The target is an ArsR family transcriptional regulator, with this sequence: MRSASARHPEPIRREPRFRYSLPMASTEDPAPVSADVEALLRNPEGNLEAISETADLFKALATPSRLKMLLVLAHGEATVTHIVESTGLSQPLVSQHLKFLRGLHLVGVNRIGREAYYSLKDDHVAHIILDALAHTVELHEH

The starting design is a 65-residue minibinder: PSEARLQELEQELADLFDALDEPDGETPESIRQAWALERAREALTEAEYDRVMVRAGERSAEMRA

Folding the sequences together gives this model.
């Protein structure tokens, strides 16, 4: 209970990278993302594929053991051993989920010497996971 | 899910893991297969899914030996 250092201006106290706030009545259109989303929703074939793939992504992230591993990777590349130590999951479970996540093309591997270093394929997945966790943690903070 | 369904998923995952172990095994085809399997895991609990994942890895290792 005595973490005086927990009160410094950490990323938790900064605004999220993606601003999650209710827009006020405004004469300004949102960033290009809003226009792109409207175009996507009007395109029947492209819309269905992109929306379906996005839904699949959320389903793939919705496994607690897998989410723990992905949170480790959101902070930087890691070995199987590092993920095991950080998450408390068994090594066979970590290894098989990492292989499957490679199959989903969500995780990459870089082999240096005898070590395999795993990382997230892009920053978008990292941002999604970290923002979701930040949201949840903020609901429980006092 | 039935034991038969779990065995089907286990075998399909093992086949995917075999493909991924090949040089350049992350192909558009194996990626599509992985996503198809992720969609098919439906009603499995986390414990069931994790168990099937580990068993599939063991089966894949046995097939390669």
């Amino acid at each position: 209970m005595r973490s005086a250092s927990a009160r410094h201006p950490e990323p938790i106290r900064r605004e999220p990278r993606f601003r999650y706030s209710l827009p006020m009545a405004s004469t300004e259109d949102p960033a290009p993302v809003s226009a792109d989303v409207e175009a996507l929703l009007r395109n029947p074939e492209g819309n269905l594929e992109a929306i379906s793939e996005t839904a699949d992504l959320f389903k793939a992230l919705a496994t607690p053991s897998r989410l723990k591993m992905l949170l480790v990777l959101a902070h930087g590349e890691a070995t199987v051993t590092h993920i095991v130590e950080s998450t408390g999951l068994s090594q066979p479970l970590v290894s098989q989920h990492l292989k499957f996540l490679r199959g989903l093309h969500l995780v990459g591997v870089n082999r240096i010497g005898r070590e395999a270093y795993y990382s997230l394929k892009d920053d978008h997945v990292a941002h999604i996971i970290l923002d979701a966790l930040a949201h949840t943690v903020e609901l429980h903070e006092h | 899910p039935s034991e038969a369904r779990l065995q089907e998923l286990e075998q399909e995952l093992a086949d995917l893991f075999d493909a991924l172990d090949e040089p350049d095994g992350e192909t558009p085809e194996s990626i599509r297969q992985a996503w198809a399997l992720e969609r098919a895991r439906e009603a499995l609990t986390e414990a069931e899914y994790d168990r099937v994942m580990v068993r599939a890895g063991e089966r894949s290792a046995e097939m390669r030996a």

The site is a mostly helical patch of the target. Its hydrophobic side chains include A60, F100 and L104, and around them lie polar groups such as S65 and H97 and the charges of D56, K59, R66, K99 and R102. The binder meets this patch with three helices. Helix 1 lies by the target's K99 and F100, helix 2 reaches from L104 across to D56, and helix 3 covers S65, L93 and H97.

Each candidate below alters the current lead, meaning the best design so far. All structures and outcomes here are computed, and none is measured in a laboratory.

## Candidate 1: R41K

Can lysine stand in for arginine at position 41, on the binder's helix 2? R41K ranks about the same, so the starting design stays the lead. The arginine hydrogen-bonds to the target's T63 and the backbone of K59, while sitting near the like charge of R66. Lysine keeps only the backbone bond. Losing a bond and easing a repulsion may roughly cancel.

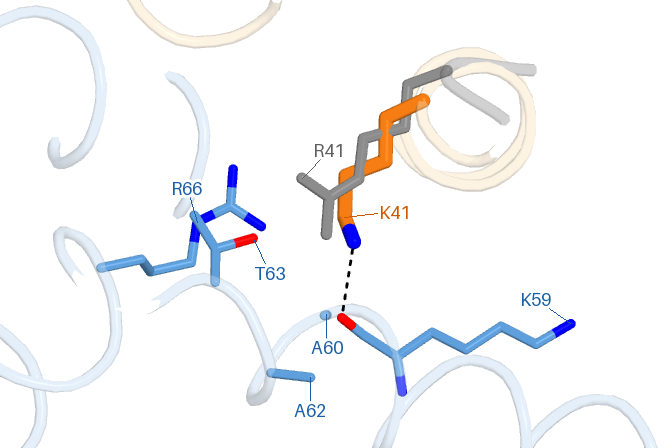
R41K, with the old side chain in gray, the new one in orange, and target residues including K59, T63 and R66 in blue. Here and below, any dashes link polar atoms that lie close in one sampled model; a bond that most other predictions lack is treated as absent in the text.

## Candidate 2: D21A, A34G and G57N

What happens with a mutation in each helix, D21A, A34G and G57N? Predicted binding is much weaker. In the lead, D21 forms a salt bridge with the target's K99, A34 nestles against its G103 and L104, and G57 grazes its Q96. The mutant cannot be placed reliably on the target, and the damage cannot be pinned on any one mutation.

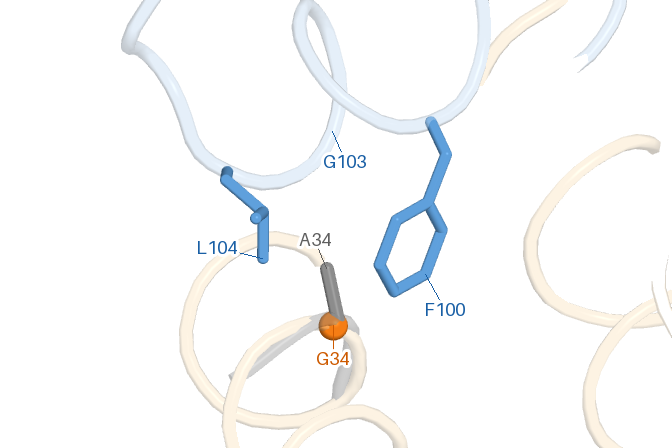
A34G beside the target's F100, G103 and L104.

## Candidate 3: F17Y

What does adding a hydroxyl to helix 1 through F17Y do? It is expected to reduce affinity. The binder's F17 rests against the target's K99 and F100. The tyrosine version has no dependable pose, so the cause is uncertain, but a polar group may be hard to accommodate in this greasy contact.

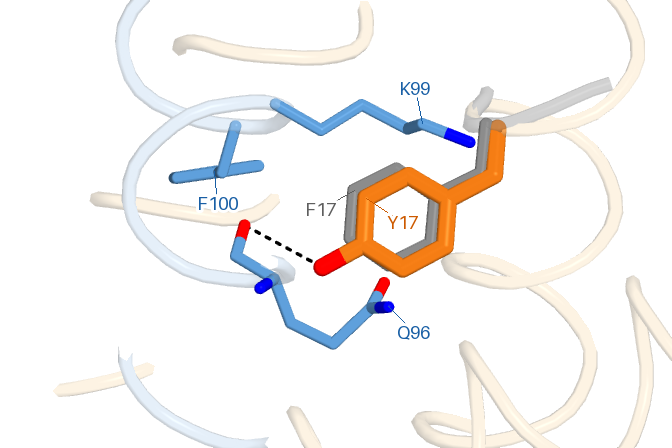
F17Y with the target's Q96, K99 and F100.

## Candidate 4: L20T

How does L20T, a turn further along helix 1, fare? This candidate ranks lower. The leucine touches the target's K99 and G103 and makes a backbone hydrogen bond with R102. The model offers no clear placement for the mutant. Threonine is shorter, more polar and less suited to a helix, any of which could loosen the fit.

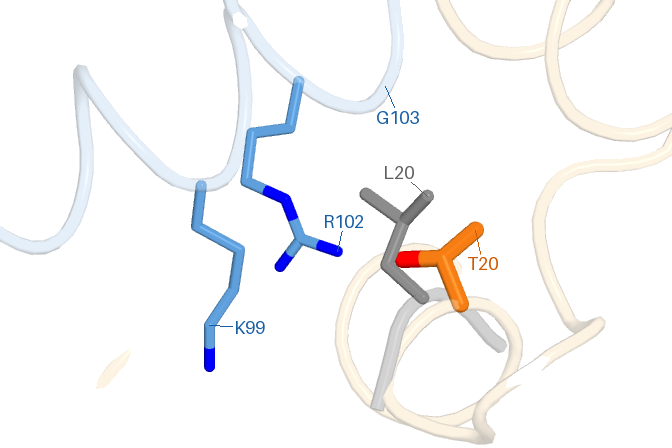
L20T near the target's K99, R102 and G103.

## Candidate 5: D50E

Does a longer acid on helix 3, D50E, make a difference? Predicted binding is essentially unchanged, and the mutation is not kept. The binder's D50 hydrogen-bonds to the target's S65 and H97 and leans on L93, and glutamate retains all but the H97 bond. Elsewhere, the binder's F17 gains contact with the target's Q96, while its E46 and Y49 draw away from the target's T63 and H97, respectively.

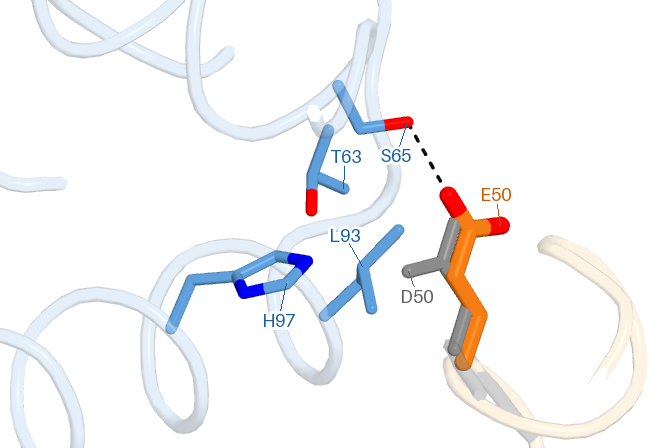
D50E among the target's T63, S65, L93 and H97.

## Candidate 6: G57Q

What if G57Q gives a helix 3 glycine a side chain? The result is less likely to bind, by the model. The glycine only brushes the target's Q96, and no trustworthy pose emerges with glutamine. There may be little room here, though the contacts do not settle the question.

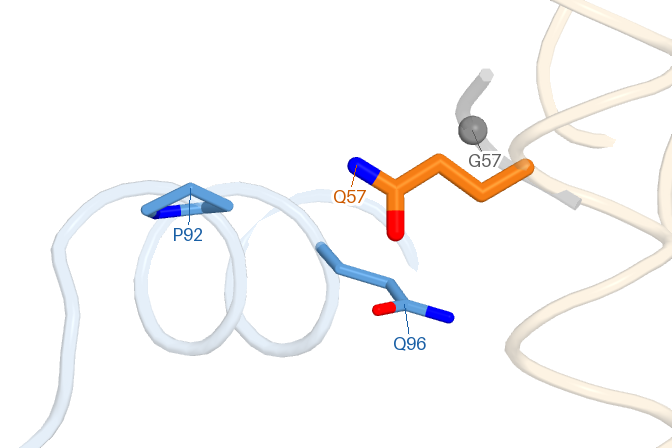
G57Q alongside the target's P92 and Q96.

## Candidate 7: Y49F

What comes of removing a hydroxyl from helix 3 with Y49F? The modelled interaction gets much stronger, and this candidate becomes the current lead. The tyrosine hydrogen-bonds to the target's R66 and lies against R66 and H97. Phenylalanine meets the target's F100 instead, which suggests that a nonpolar ring joining the hydrophobic cluster is worth more than the hydrogen bond.

The rest of the interface adjusts too. The binder's F17 reaches the target's Q96, and its E26 gains a salt bridge with the target's K121. Meanwhile, the binder's W35 loses touch with the target's L57 and L106, as does its E46 with the target's P64.

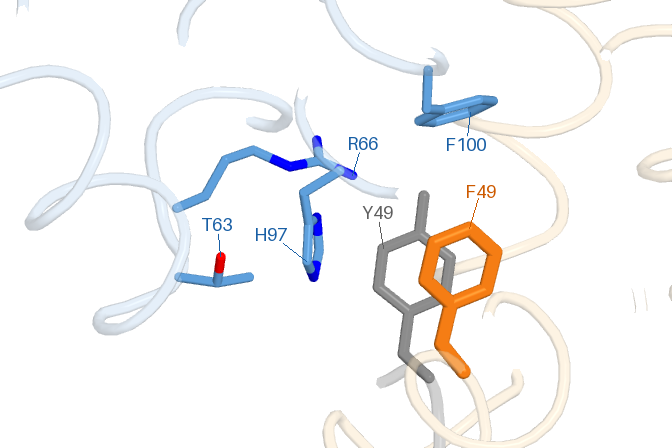
Y49F with the target's T63, R66, H97 and F100.

## Candidate 8: I31R

How does the new lead respond to I31R, early in helix 2? It ranks higher, so I31R is carried forward with Y49F. Both side chains lie against the target's H105, and elsewhere the binder's E38 loses contact with the target's L104. Arginine may suit this edge of the site better than a hydrophobic residue, but the contacts do not explain the gain.

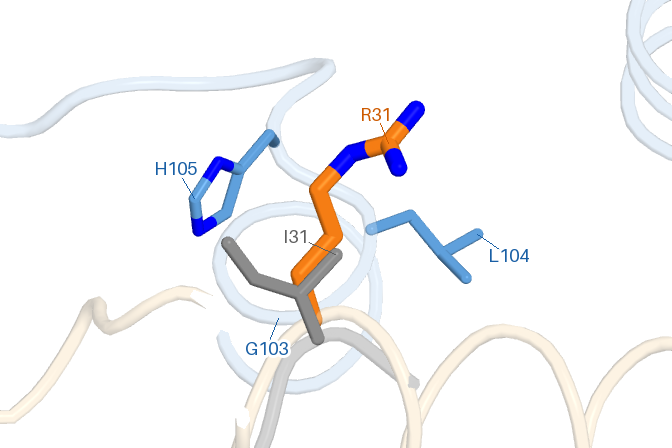
I31R next to the target's G103, L104 and H105.

## Candidate 9: R31I, A34N and W35E

What if helix 2 takes the reversal R31I together with A34N and W35E? The combination is expected to reduce affinity sharply, and its binding pose is uncertain. In the lead, W35 spreads across the target's D56, A60 and L104 and hydrogen-bonds to the L104 backbone. Glutamate would remove that broad surface and bring an acid near the target's D56, while asparagine could crowd its G103. Undoing the previous gain probably adds to the cost, but the effects cannot be separated.

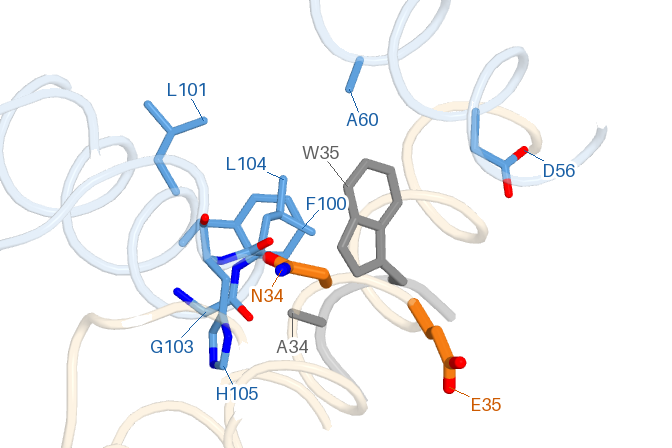
A34N and W35E laid onto the earlier design's pose, with target residues including D56, A60, G103 and L104.

## Candidate 10: R41Y

Would an aromatic ring suit helix 2, as in R41Y? Predicted binding is far weaker. The tyrosine reaches the target's F100 but gives up arginine's hydrogen bonds to the target's T63 and K59 backbone. New contacts from the binder's A34 to the target's F100, and from its F49 to the target's H97, do not compensate. Since lysine keeps the backbone bond and is tolerated on its own, this position seems to prefer a long, flexible, positive donor.

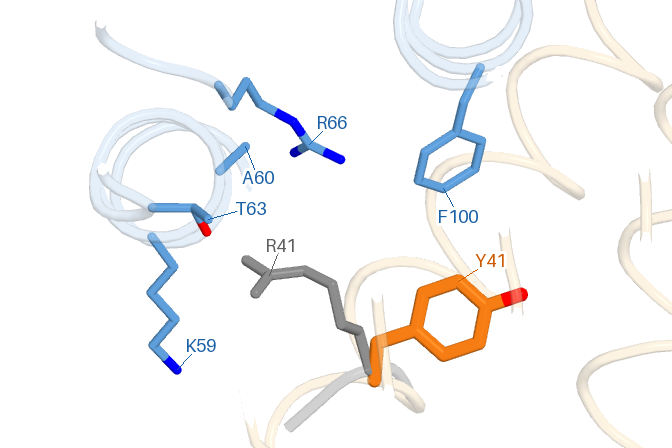
R41Y amid target residues including K59, T63, R66 and F100.

## Candidate 11: E42Q, D50N and M53I

What happens when E42Q on helix 2 joins D50N and M53I on helix 3? The set is expected to enhance affinity, and all three mutations enter the current lead. The binder's Q42 still touches the target's K59, though the salt bridge is gone. N50 keeps the aspartate's contacts with the target's L93 and H97 and restores a hydrogen bond to S65 that the preceding lead lacks. I53 covers the target's Q96, H97 and F100, just as methionine does.

Nearby, the binder's F49 picks up the target's H97, and its E38 leaves the target's F100. The restored bond or a less flexible hydrophobic side chain could help, but no mutation can take the credit alone.

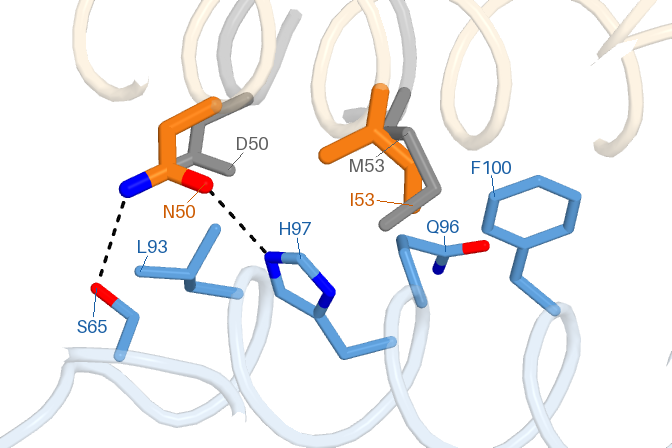
M53I and D50N with the target's S65, L93, Q96, H97 and F100.

## Candidate 12: D21Q, R41K and R64W

How do D21Q, R41K and R64W, one on each helix, work together? The candidate is much less likely to bind, by the model, which finds no convincing arrangement for it. D21Q removes the charge that pairs with the target's K99, and R64W replaces a positive charge near that same lysine with a bulky ring. R41K alone is neutral in the starting design, so suspicion falls on the other two, although the lead has changed since then.

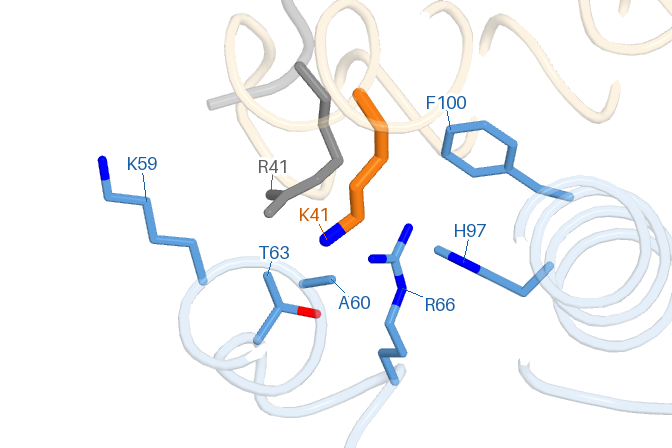
R41K laid onto the earlier design's pose, near target residues including K59, T63 and R66.

## Candidate 13: E38M

What about trading a helix 2 charge for a hydrophobic chain with E38M? The modelled interaction gets weaker. The glutamate touches the target's A60 and forms a salt bridge with R66. Methionine lies against the target's K59, A60 and F100, but the bridge disappears, as does the bond from the binder's R41 to the K59 backbone. The added packing apparently cannot repay those polar losses.

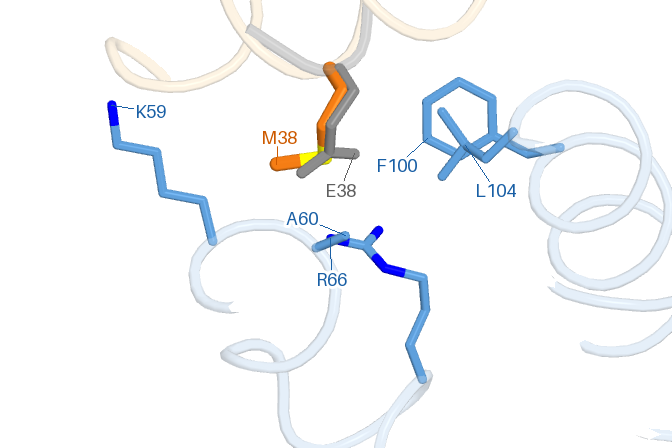
E38M beside target residues including K59, A60, R66 and F100.

## Candidate 14: F17A, A34Y and F49I

Can the binder's aromatic rings be redistributed through F17A, A34Y and F49I? This candidate ranks far lower and has no well-defined pose. In the lead, F17 and F49 both touch the target's F100, while little A34 fits against its G103 and L104. The mutations plausibly hollow out the hydrophobic cluster and add bulk where space is tight, though their individual shares are unknown.

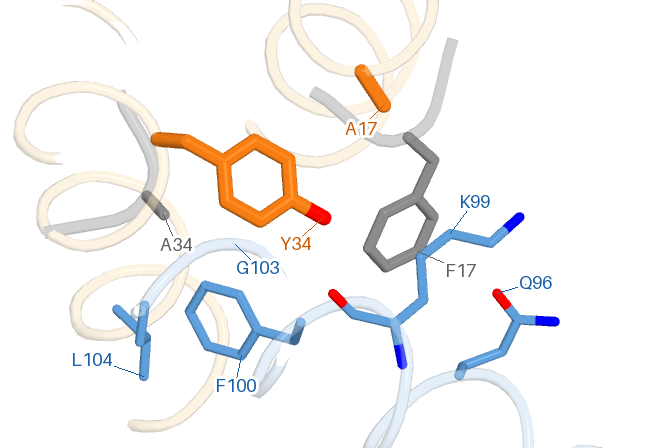
F17A and A34Y laid onto the earlier design's pose, with target residues including K99, F100, G103 and L104.

## Candidate 15: I53Q

How does helix 3 take the polar mutation I53Q? Predicted binding is much weaker. Isoleucine sits against the target's Q96, H97 and F100, whereas glutamine finds no lasting partner. The binder shifts, and its L13, L16 and F17 all come off the target's F100, although new contacts form through its E26, S30 and A34. A hydrophobic residue at position 53 appears to help seat the whole binder.

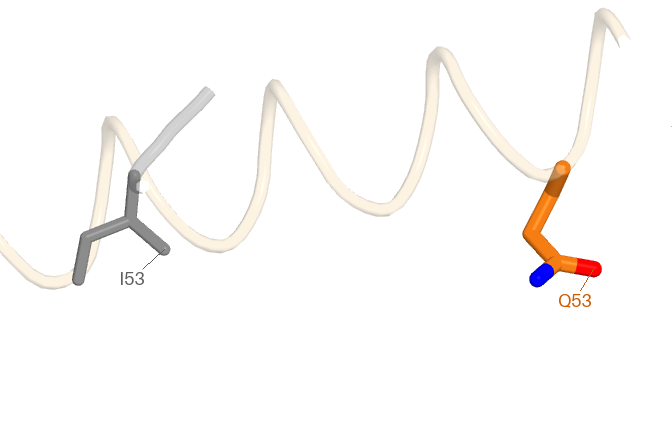
I53Q, with the old binder laid onto the new pose.

## Candidate 16: L16R

What does an arginine do on helix 1, as L16R? It is expected to reduce affinity greatly. The leucine rests on the target's F100, while the arginine makes a backbone hydrogen bond with K99 in a shifted pose. The binder's F17 loses its packing against the target's K99 and F100, and its L20 leaves the target's G103. Fresh contacts, including a bond from the binder's R41 to the target's T63, seem a poor exchange for an intact hydrophobic cluster.

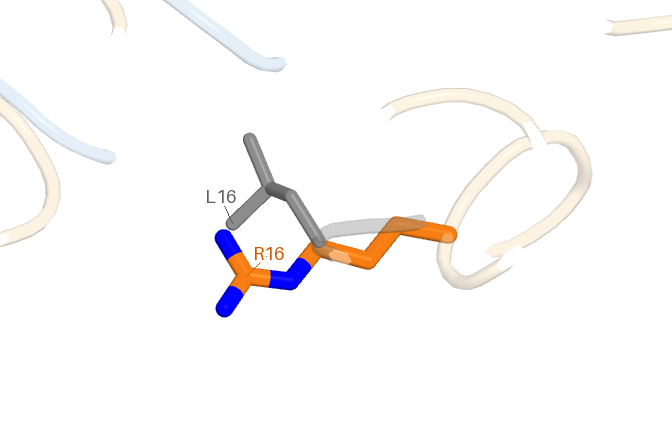
L16R, with the old binder superimposed on the new pose.

## The resulting design

The best design overall is candidate 11, which carries I31R, E42Q, Y49F, D50N and M53I. It ranks far higher than the start, and its interface is predicted with confidence.

Its sequence is: PSEARLQELEQELADLFDALDEPDGETPESRRQAWALERARQALTEAEFNRVIVRAGERSAEMRA

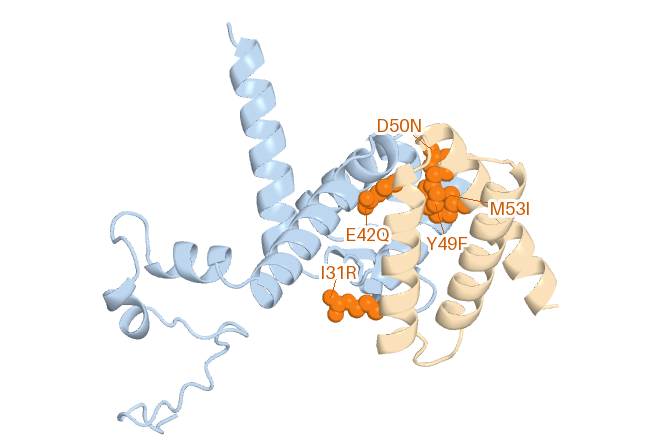
The whole final complex, with the target in pale blue, the binder in pale orange and the side chains that differ from the start as orange spheres.

## What this target wants

Above all, the predictions favor a nonpolar cradle for the target's F100, built from the binder's L13, L16, F17, L37, F49 and I53. Phenylalanine is preferred over tyrosine at both 17 and 49. Beside the cradle, the binder's L20, small A34 and broad W35 cover the surface around the target's G103 and L104, and arginine does better than isoleucine at 31.

Around that core, the favored design matches the target's polar groups. The binder's acids at 21, 26 and 38 pair with the target's K99, R102 and R66, respectively, and its R39 pairs with the target's D56. A flexible positive donor at binder position 41 reaches the target's K59 backbone, while the binder's E46 and N50 hydrogen-bond to the target's S65.

The predictions argue against polar or charged residues in the cradle, against threonine at 20 or glutamine in place of the glycine at 57, and against giving up the polar interactions at 38 and 41 for extra hydrophobic contact.